# Designing a minibinder for the THUMP domain of methyltransferase K/L

This site poses a mixed chemical problem: a strand offers polar backbone groups for hydrogen bonding, right beside hydrophobic side chains and a neighbouring helix. The target is the THUMP domain of ribosomal RNA large subunit methyltransferase K/L from Legionella pneumophila. All structures and outcomes here are computed, and none rests on a binding measurement.

Target sequence: VIYNLCLWSRLANRIQLILFSGHAAKEQAVHQLCTDFHWQTVFTHDKTIAIEFHGASEQIRNTMFGAQIVKDGIVDHFRRLNGSRPSVDKEKPQILIHAHLKNDILTVSFDL

Starting 74-residue minibinder: MLDIEMRARARKGSKKIRLLVKLFEEDGYYNFILYRIIKGKLREILRERYKASGDYTDVFQVMIEDIKEYVNNQ

The binder's first strand pairs with the target through backbone hydrogen bonds from R7, R9 and R11 to target I18, Q16 and R14, respectively. Its helix lays F60, I64, I67, K68 and V71 across target I15, L17, V42, F110 and L112. Each step makes swaps in the parent sequence, meaning the best design so far, and is judged against it.

## Step 1: K12D/Y56H

With K12D in the first strand and Y56H in the helix, the predicted effect is strongly negative. Binder K12 originally rests against target N13, and Y56 against target T41, but the variant has no reliable modelled placement. Charge reversal at position 12 may be responsible, although neither swap is tested alone.

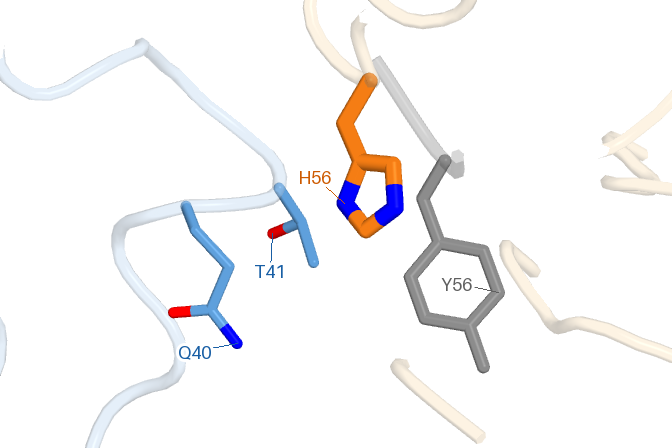
Y56H is shown near target Q40 and T41, with the old side chain gray, the new one orange and target residues blue. Only one of the repeated predictions is pictured each time, with dashes for its possible hydrogen bonds; the description keeps to bonds found in a majority of the models.

## Step 2: A8S/K12F

The first-strand swaps A8S/K12F underperform badly in silico. No trustworthy complex emerges to replace the contacts of A8 with target L17 and K12 with target N13. Serine may put a hydroxyl against a nonpolar surface, while phenylalanine brings a bulky ring to a polar neighbour.

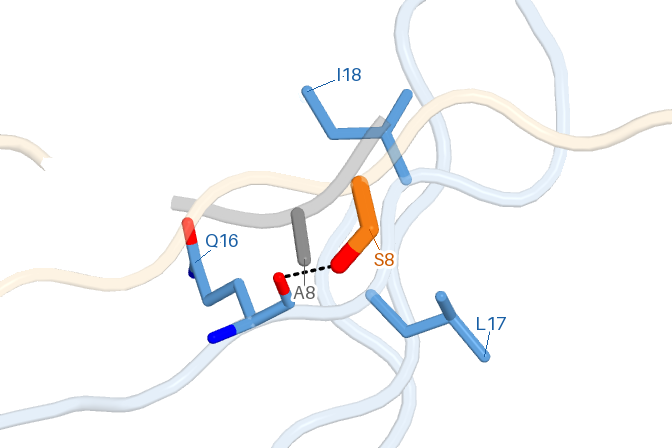
A8S appears beside target Q16, L17 and I18.

## Step 3: R11E/Y56R

R11E/Y56R has a neutral predicted effect and is not kept. Binder E11 loses arginine's packing against target S9 but retains the backbone bond to target R14, which may explain why charge reversal is tolerated. In the helix, R56 only grazes target T41, and I67 loses contact with target I15.

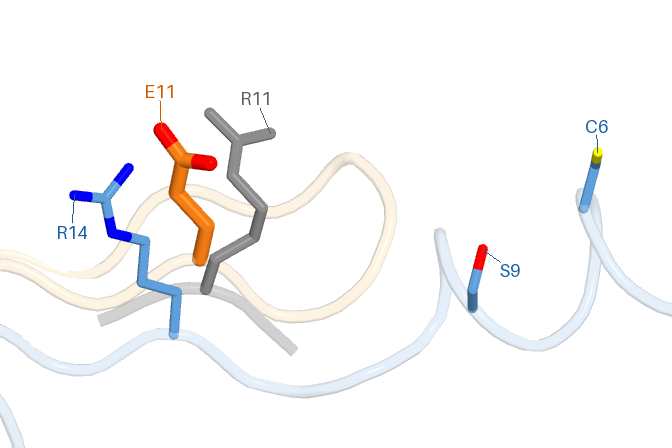
R11E is drawn with target C6, S9 and R14.

## Step 4: R7I/R9L/K68I

For R7I/R9L/K68I, the predicted effect is strongly negative. In the parent sequence, R7 and R9 pair with the target strand, R9 also leans on target I18, and helix residue K68 meets target I15 and L112. The variant cannot be placed reliably. Isoleucine and leucine can form the same backbone bonds, so those bonds alone do not explain the loss.

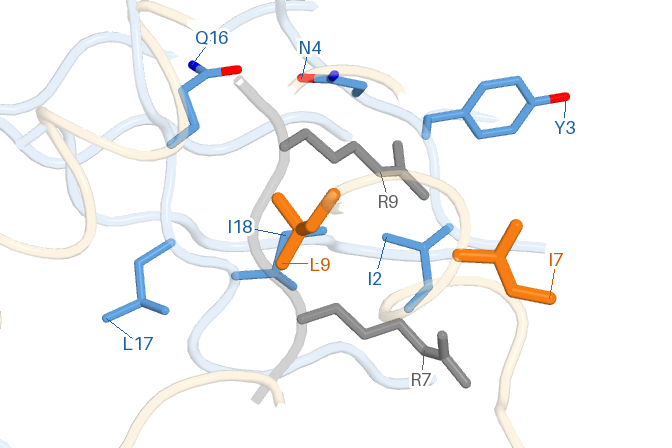
R7I and R9L are overlaid on the parent sequence's pose, near target residues including Q16, L17 and I18.

## Step 5: T57V/I67L

The helix variant T57V/I67L outperforms in silico and becomes the parent sequence. Where T57 only brushes target Q40 and T44, V57 packs against target loop residues F43 and T44. L67 exchanges isoleucine's packing on target I15 for faint contact with target I15, L17 and L112. Replacing threonine's hydroxyl with a methyl plausibly suits the aromatic neighbour, but the gain belongs to the pair.

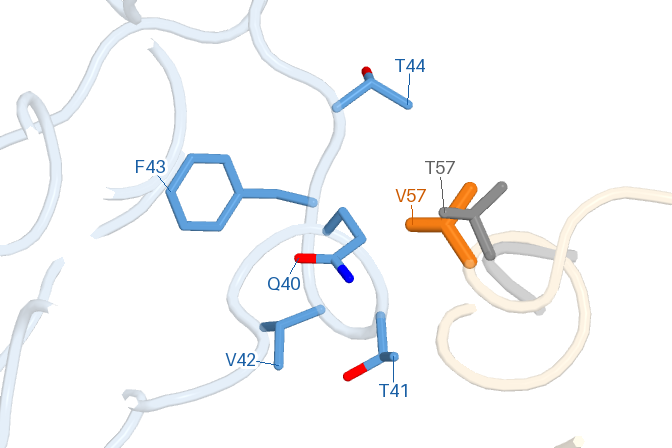
T57V faces target Q40 through T44.

## Step 6: V57T/D58E/D66K

V57T/D58E/D66K, all in the helix, performs about level in silico, so the parent sequence stays. T57 keeps contact with target F43 but loses target T44, while binder Y56 gains packing on target T41. Positions 58 and 66 make no lasting target contact before or after. Valine at 57 therefore seems dispensable in this combination.

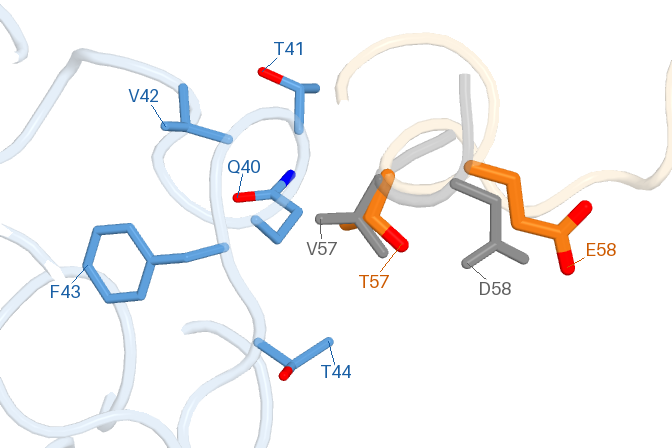
V57T and D58E are shown with target Q40 through T44.

## Step 7: K12H/N72T

The predicted effect of K12H/N72T is negative. Strand residue H12 still lies against target N13, and helix residue T72 still hydrogen-bonds to it. With both interactions preserved, the contacts leave the decline unexplained.

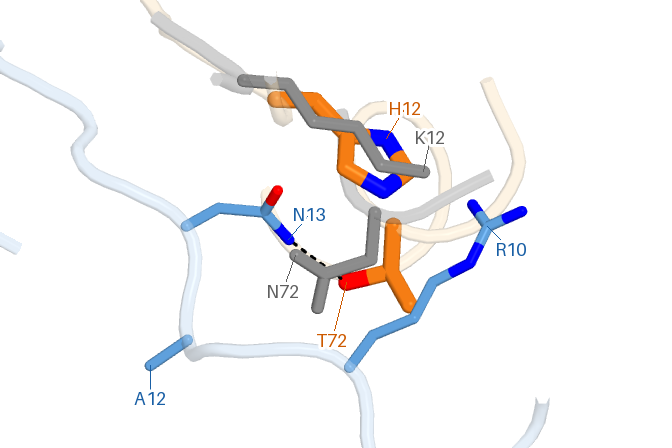
K12H and N72T appear near target R10, A12 and N13.

## Step 8: R11Q/V57Y

R11Q/V57Y leaves the prediction essentially unchanged and is not adopted. Q11 preserves the backbone bond to target R14, again suggesting latitude in that side chain. The larger Y57 reaches target V42 as well as F43 and T44, yet the broader contact brings no net gain.

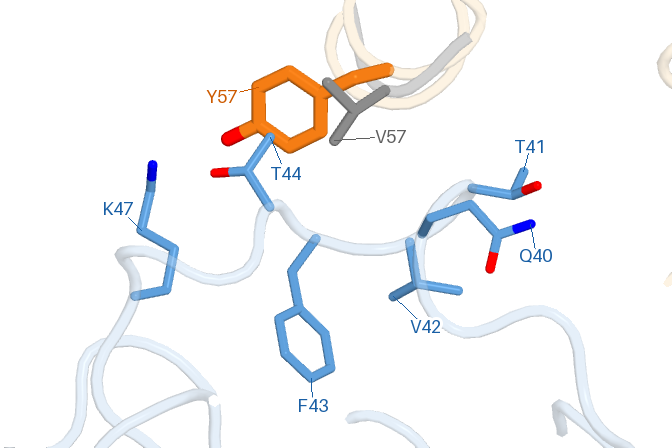
V57Y is drawn beside target Q40 through T44 and K47.

## Step 9: F60Y/K68Q

Carrying F60Y/K68Q in its helix, the binder underperforms by a wide margin in silico. The parent sequence sets F60 against target L17 and V42, and K68 against target I15 and L112, whereas the variant finds no dependable arrangement. A hydroxyl or amide may be costly to bury among these hydrocarbon side chains.

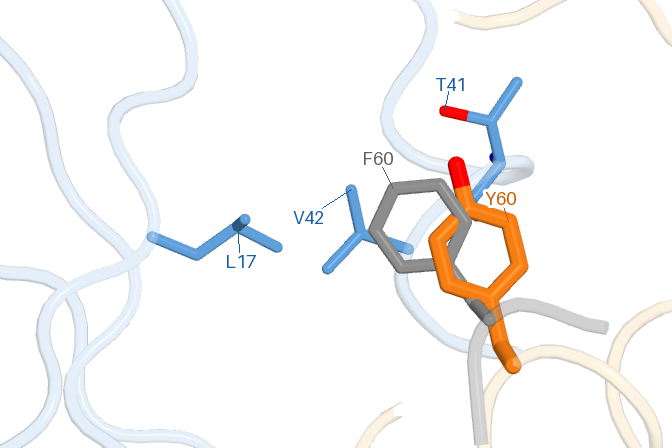
F60Y is shown among target L17, T41 and V42.

## Step 10: F60L/M63Q

F60L/M63Q, also in the helix, underperforms in silico. L60 still touches target V42, but both swapped positions lose target L17, and binder N72 loses its hydrogen bond to target N13. Elsewhere, R9 gains a hydrogen bond to target Q16, while Y56 and L67 settle against target T41 and I15, respectively. Uncovering target L17 may outweigh those additions.

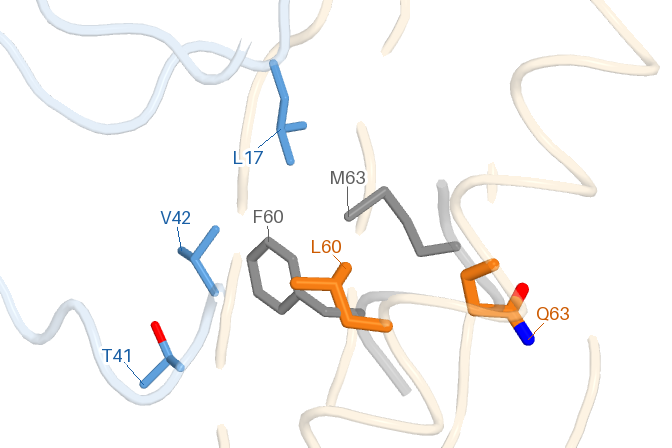
F60L and M63Q appear with target L17, T41 and V42.

## Step 11: K12G/L67H/K68G

Together, K12G/L67H/K68G have a strongly negative predicted effect. The glycines remove side chains that meet target N13, I15 and L112, and histidine adds polarity where L67 skims the hydrophobic patch. The resulting complex is too uncertain to read. Lost packing is a plausible cause, as is glycine's tendency to destabilize helices.

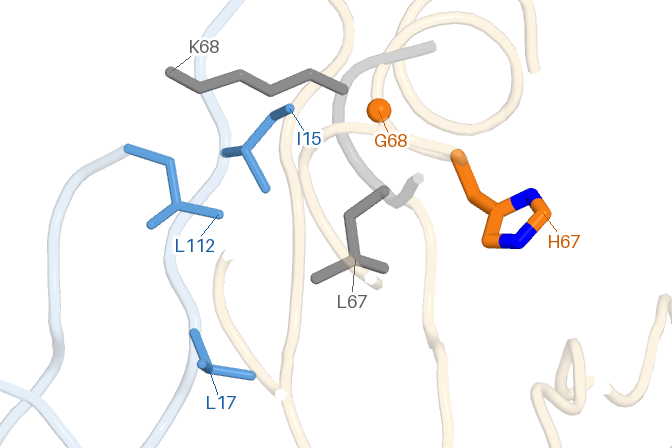
L67H and K68G are superimposed on the parent sequence's pose beside target I15, L17 and L112.

## Step 12: A10S/N72Y

In silico, A10S/N72Y underperforms severely. Strand residue A10 normally contacts target I15, and helix residue N72 hydrogen-bonds to target N13, but the variant has no credible placement. Serine may be too polar for the first site, or tyrosine too large for the second.

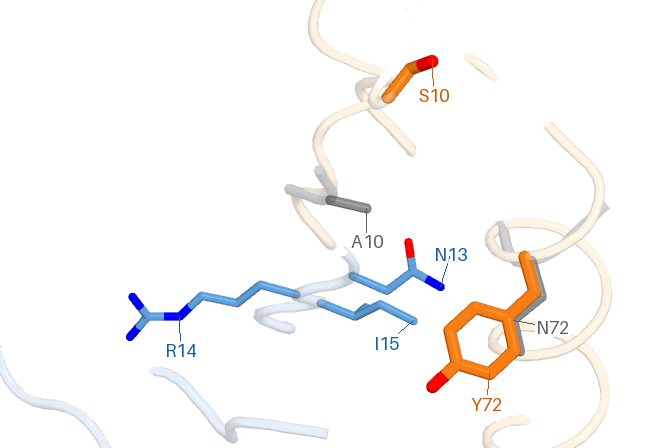
A10S and N72Y are laid onto the parent sequence's pose near target N13, R14 and I15.

## Step 13: Y56H/K68I

The predicted effect of Y56H/K68I is strongly positive, and both helix swaps enter the parent sequence. H56, like the tyrosine before it, only grazes target T41. I68 keeps lysine's partners, target I15 and L112, while binder M6 gains contacts with target L19 and F37. An uncharged, branched side chain at 68 plausibly suits its aliphatic neighbours better, though its contribution is not isolated. The result also points to the accompanying swaps as likelier causes of the losses in steps 1 and 4.

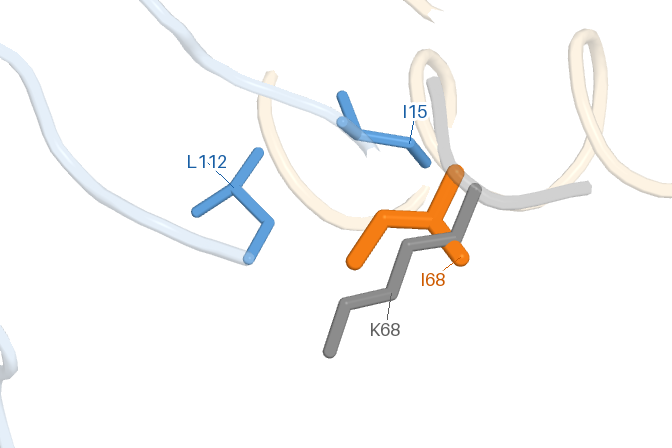
K68I sits beside target I15 and L112.

## Step 14: R9T/A10V

The strand swaps R9T/A10V are neutral in silico and are not carried forward. T9 retains the backbone bond to target Q16 but gives up packing on target I18, and V10 still meets target I15. Binder K12 and V71 gain contact with target N13, F60 trades target F110 for T41, and I68 loses target I15. These shifts may roughly cancel.

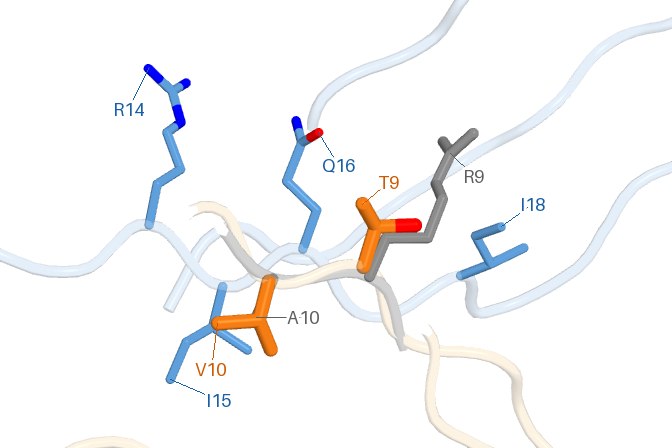
R9T and A10V are drawn along target R14, I15, Q16 and I18.

## Step 15: R11D/I64V/N72W

R11D/I64V/N72W underperforms heavily in silico. The original residues engage target R14, L112 and N13, respectively, and the variant yields no reliable complex. Aspartate is a poor strand former, valine shortens a hydrophobic contact from the helix, and tryptophan may crowd a polar site. Any of these could contribute.

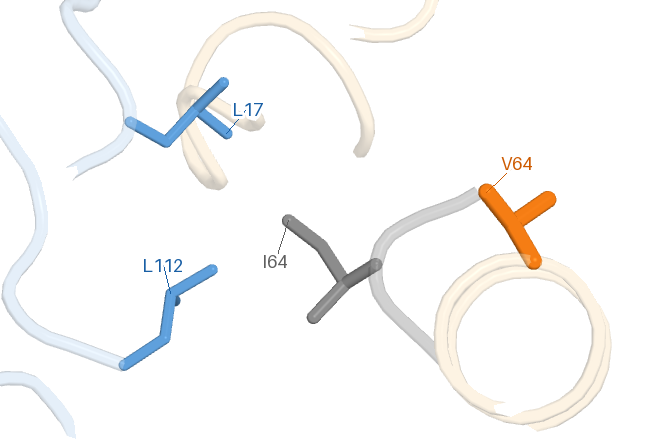
I64V is overlaid on the parent sequence's pose near target L17 and L112.

## Step 16: I4M/Y30I/L46V

With I4M/Y30I/L46V, the predicted effect is positive, and all three swaps are kept. In the first strand, I4 scarcely reaches target T41, whereas the longer, flexible M4 packs against target F37 and T41. Binder L2 and H56 also gain target T41, while M6 loses target F37 and F60 loses target L17. Positions 30 and 46, in the third and fourth strands, have no steady target contact in either design. Methionine's reach may explain the gain, but effects through the binder's fold remain possible.

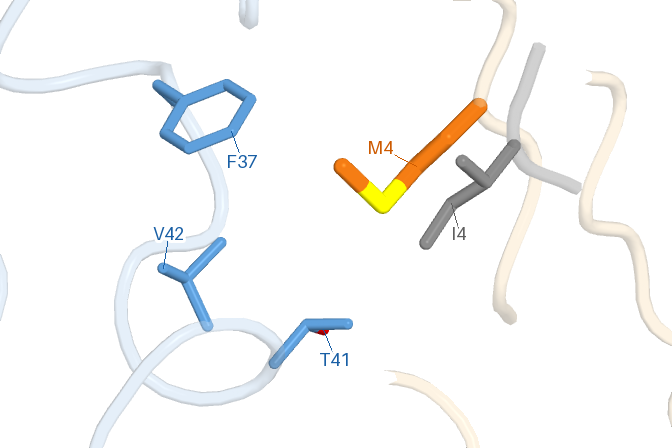
I4M is shown with target F37, T41 and V42.

## What the predictions favor

The best design comes from step 16. It carries I4M/Y30I/L46V/Y56H/T57V/I67L/K68I and far outperforms the starting design in silico.

Final sequence: MLDMEMRARARKGSKKIRLLVKLFEEDGYINFILYRIIKGKLREIVRERYKASGDHVDVFQVMIEDLIEYVNNQ

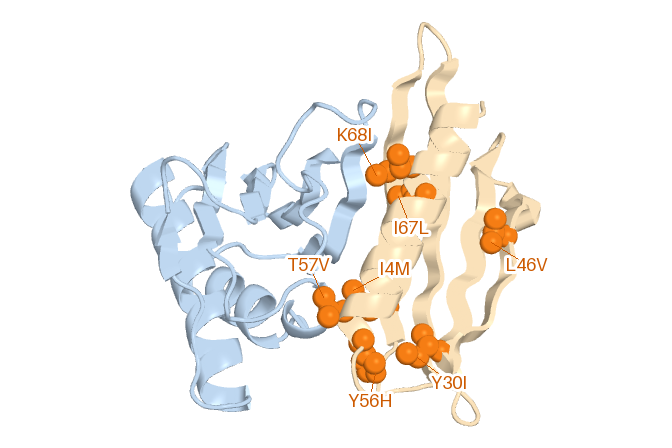
The whole final complex shows the target in pale blue, the binder in pale orange and side chains that differ from the start as orange spheres.

The predictions favor a paired strand backed by a hydrophobic helix face, although every preference is inferred from combined swaps. Binder positions 7, 9 and 11 supply backbone bonds to target I18, Q16 and R14. Position 11 accepts glutamate or glutamine, and 9 accepts threonine, but making both 7 and 9 aliphatic looks risky. Small nonpolar residues suit 8 and 10, while methionines at 4 and 6 cover target F37, T41 and L17 through L19.

On the helix, the favored pattern is phenylalanine at 60, against target T41, V42 and F110, with aliphatic side chains at 64, 67, 68 and 71 over target I15 and L112. Histidine serves at 56, and 57 tolerates valine, threonine or tyrosine. Near target N13, binder K12 and N72 are the safest choices: every variant replacing either underperforms, even though K12 has no steady contact in the final model. The predictions argue against added polarity at 8, 10, 60, 63 and 67, glycine at 68, and large aromatic rings at 72.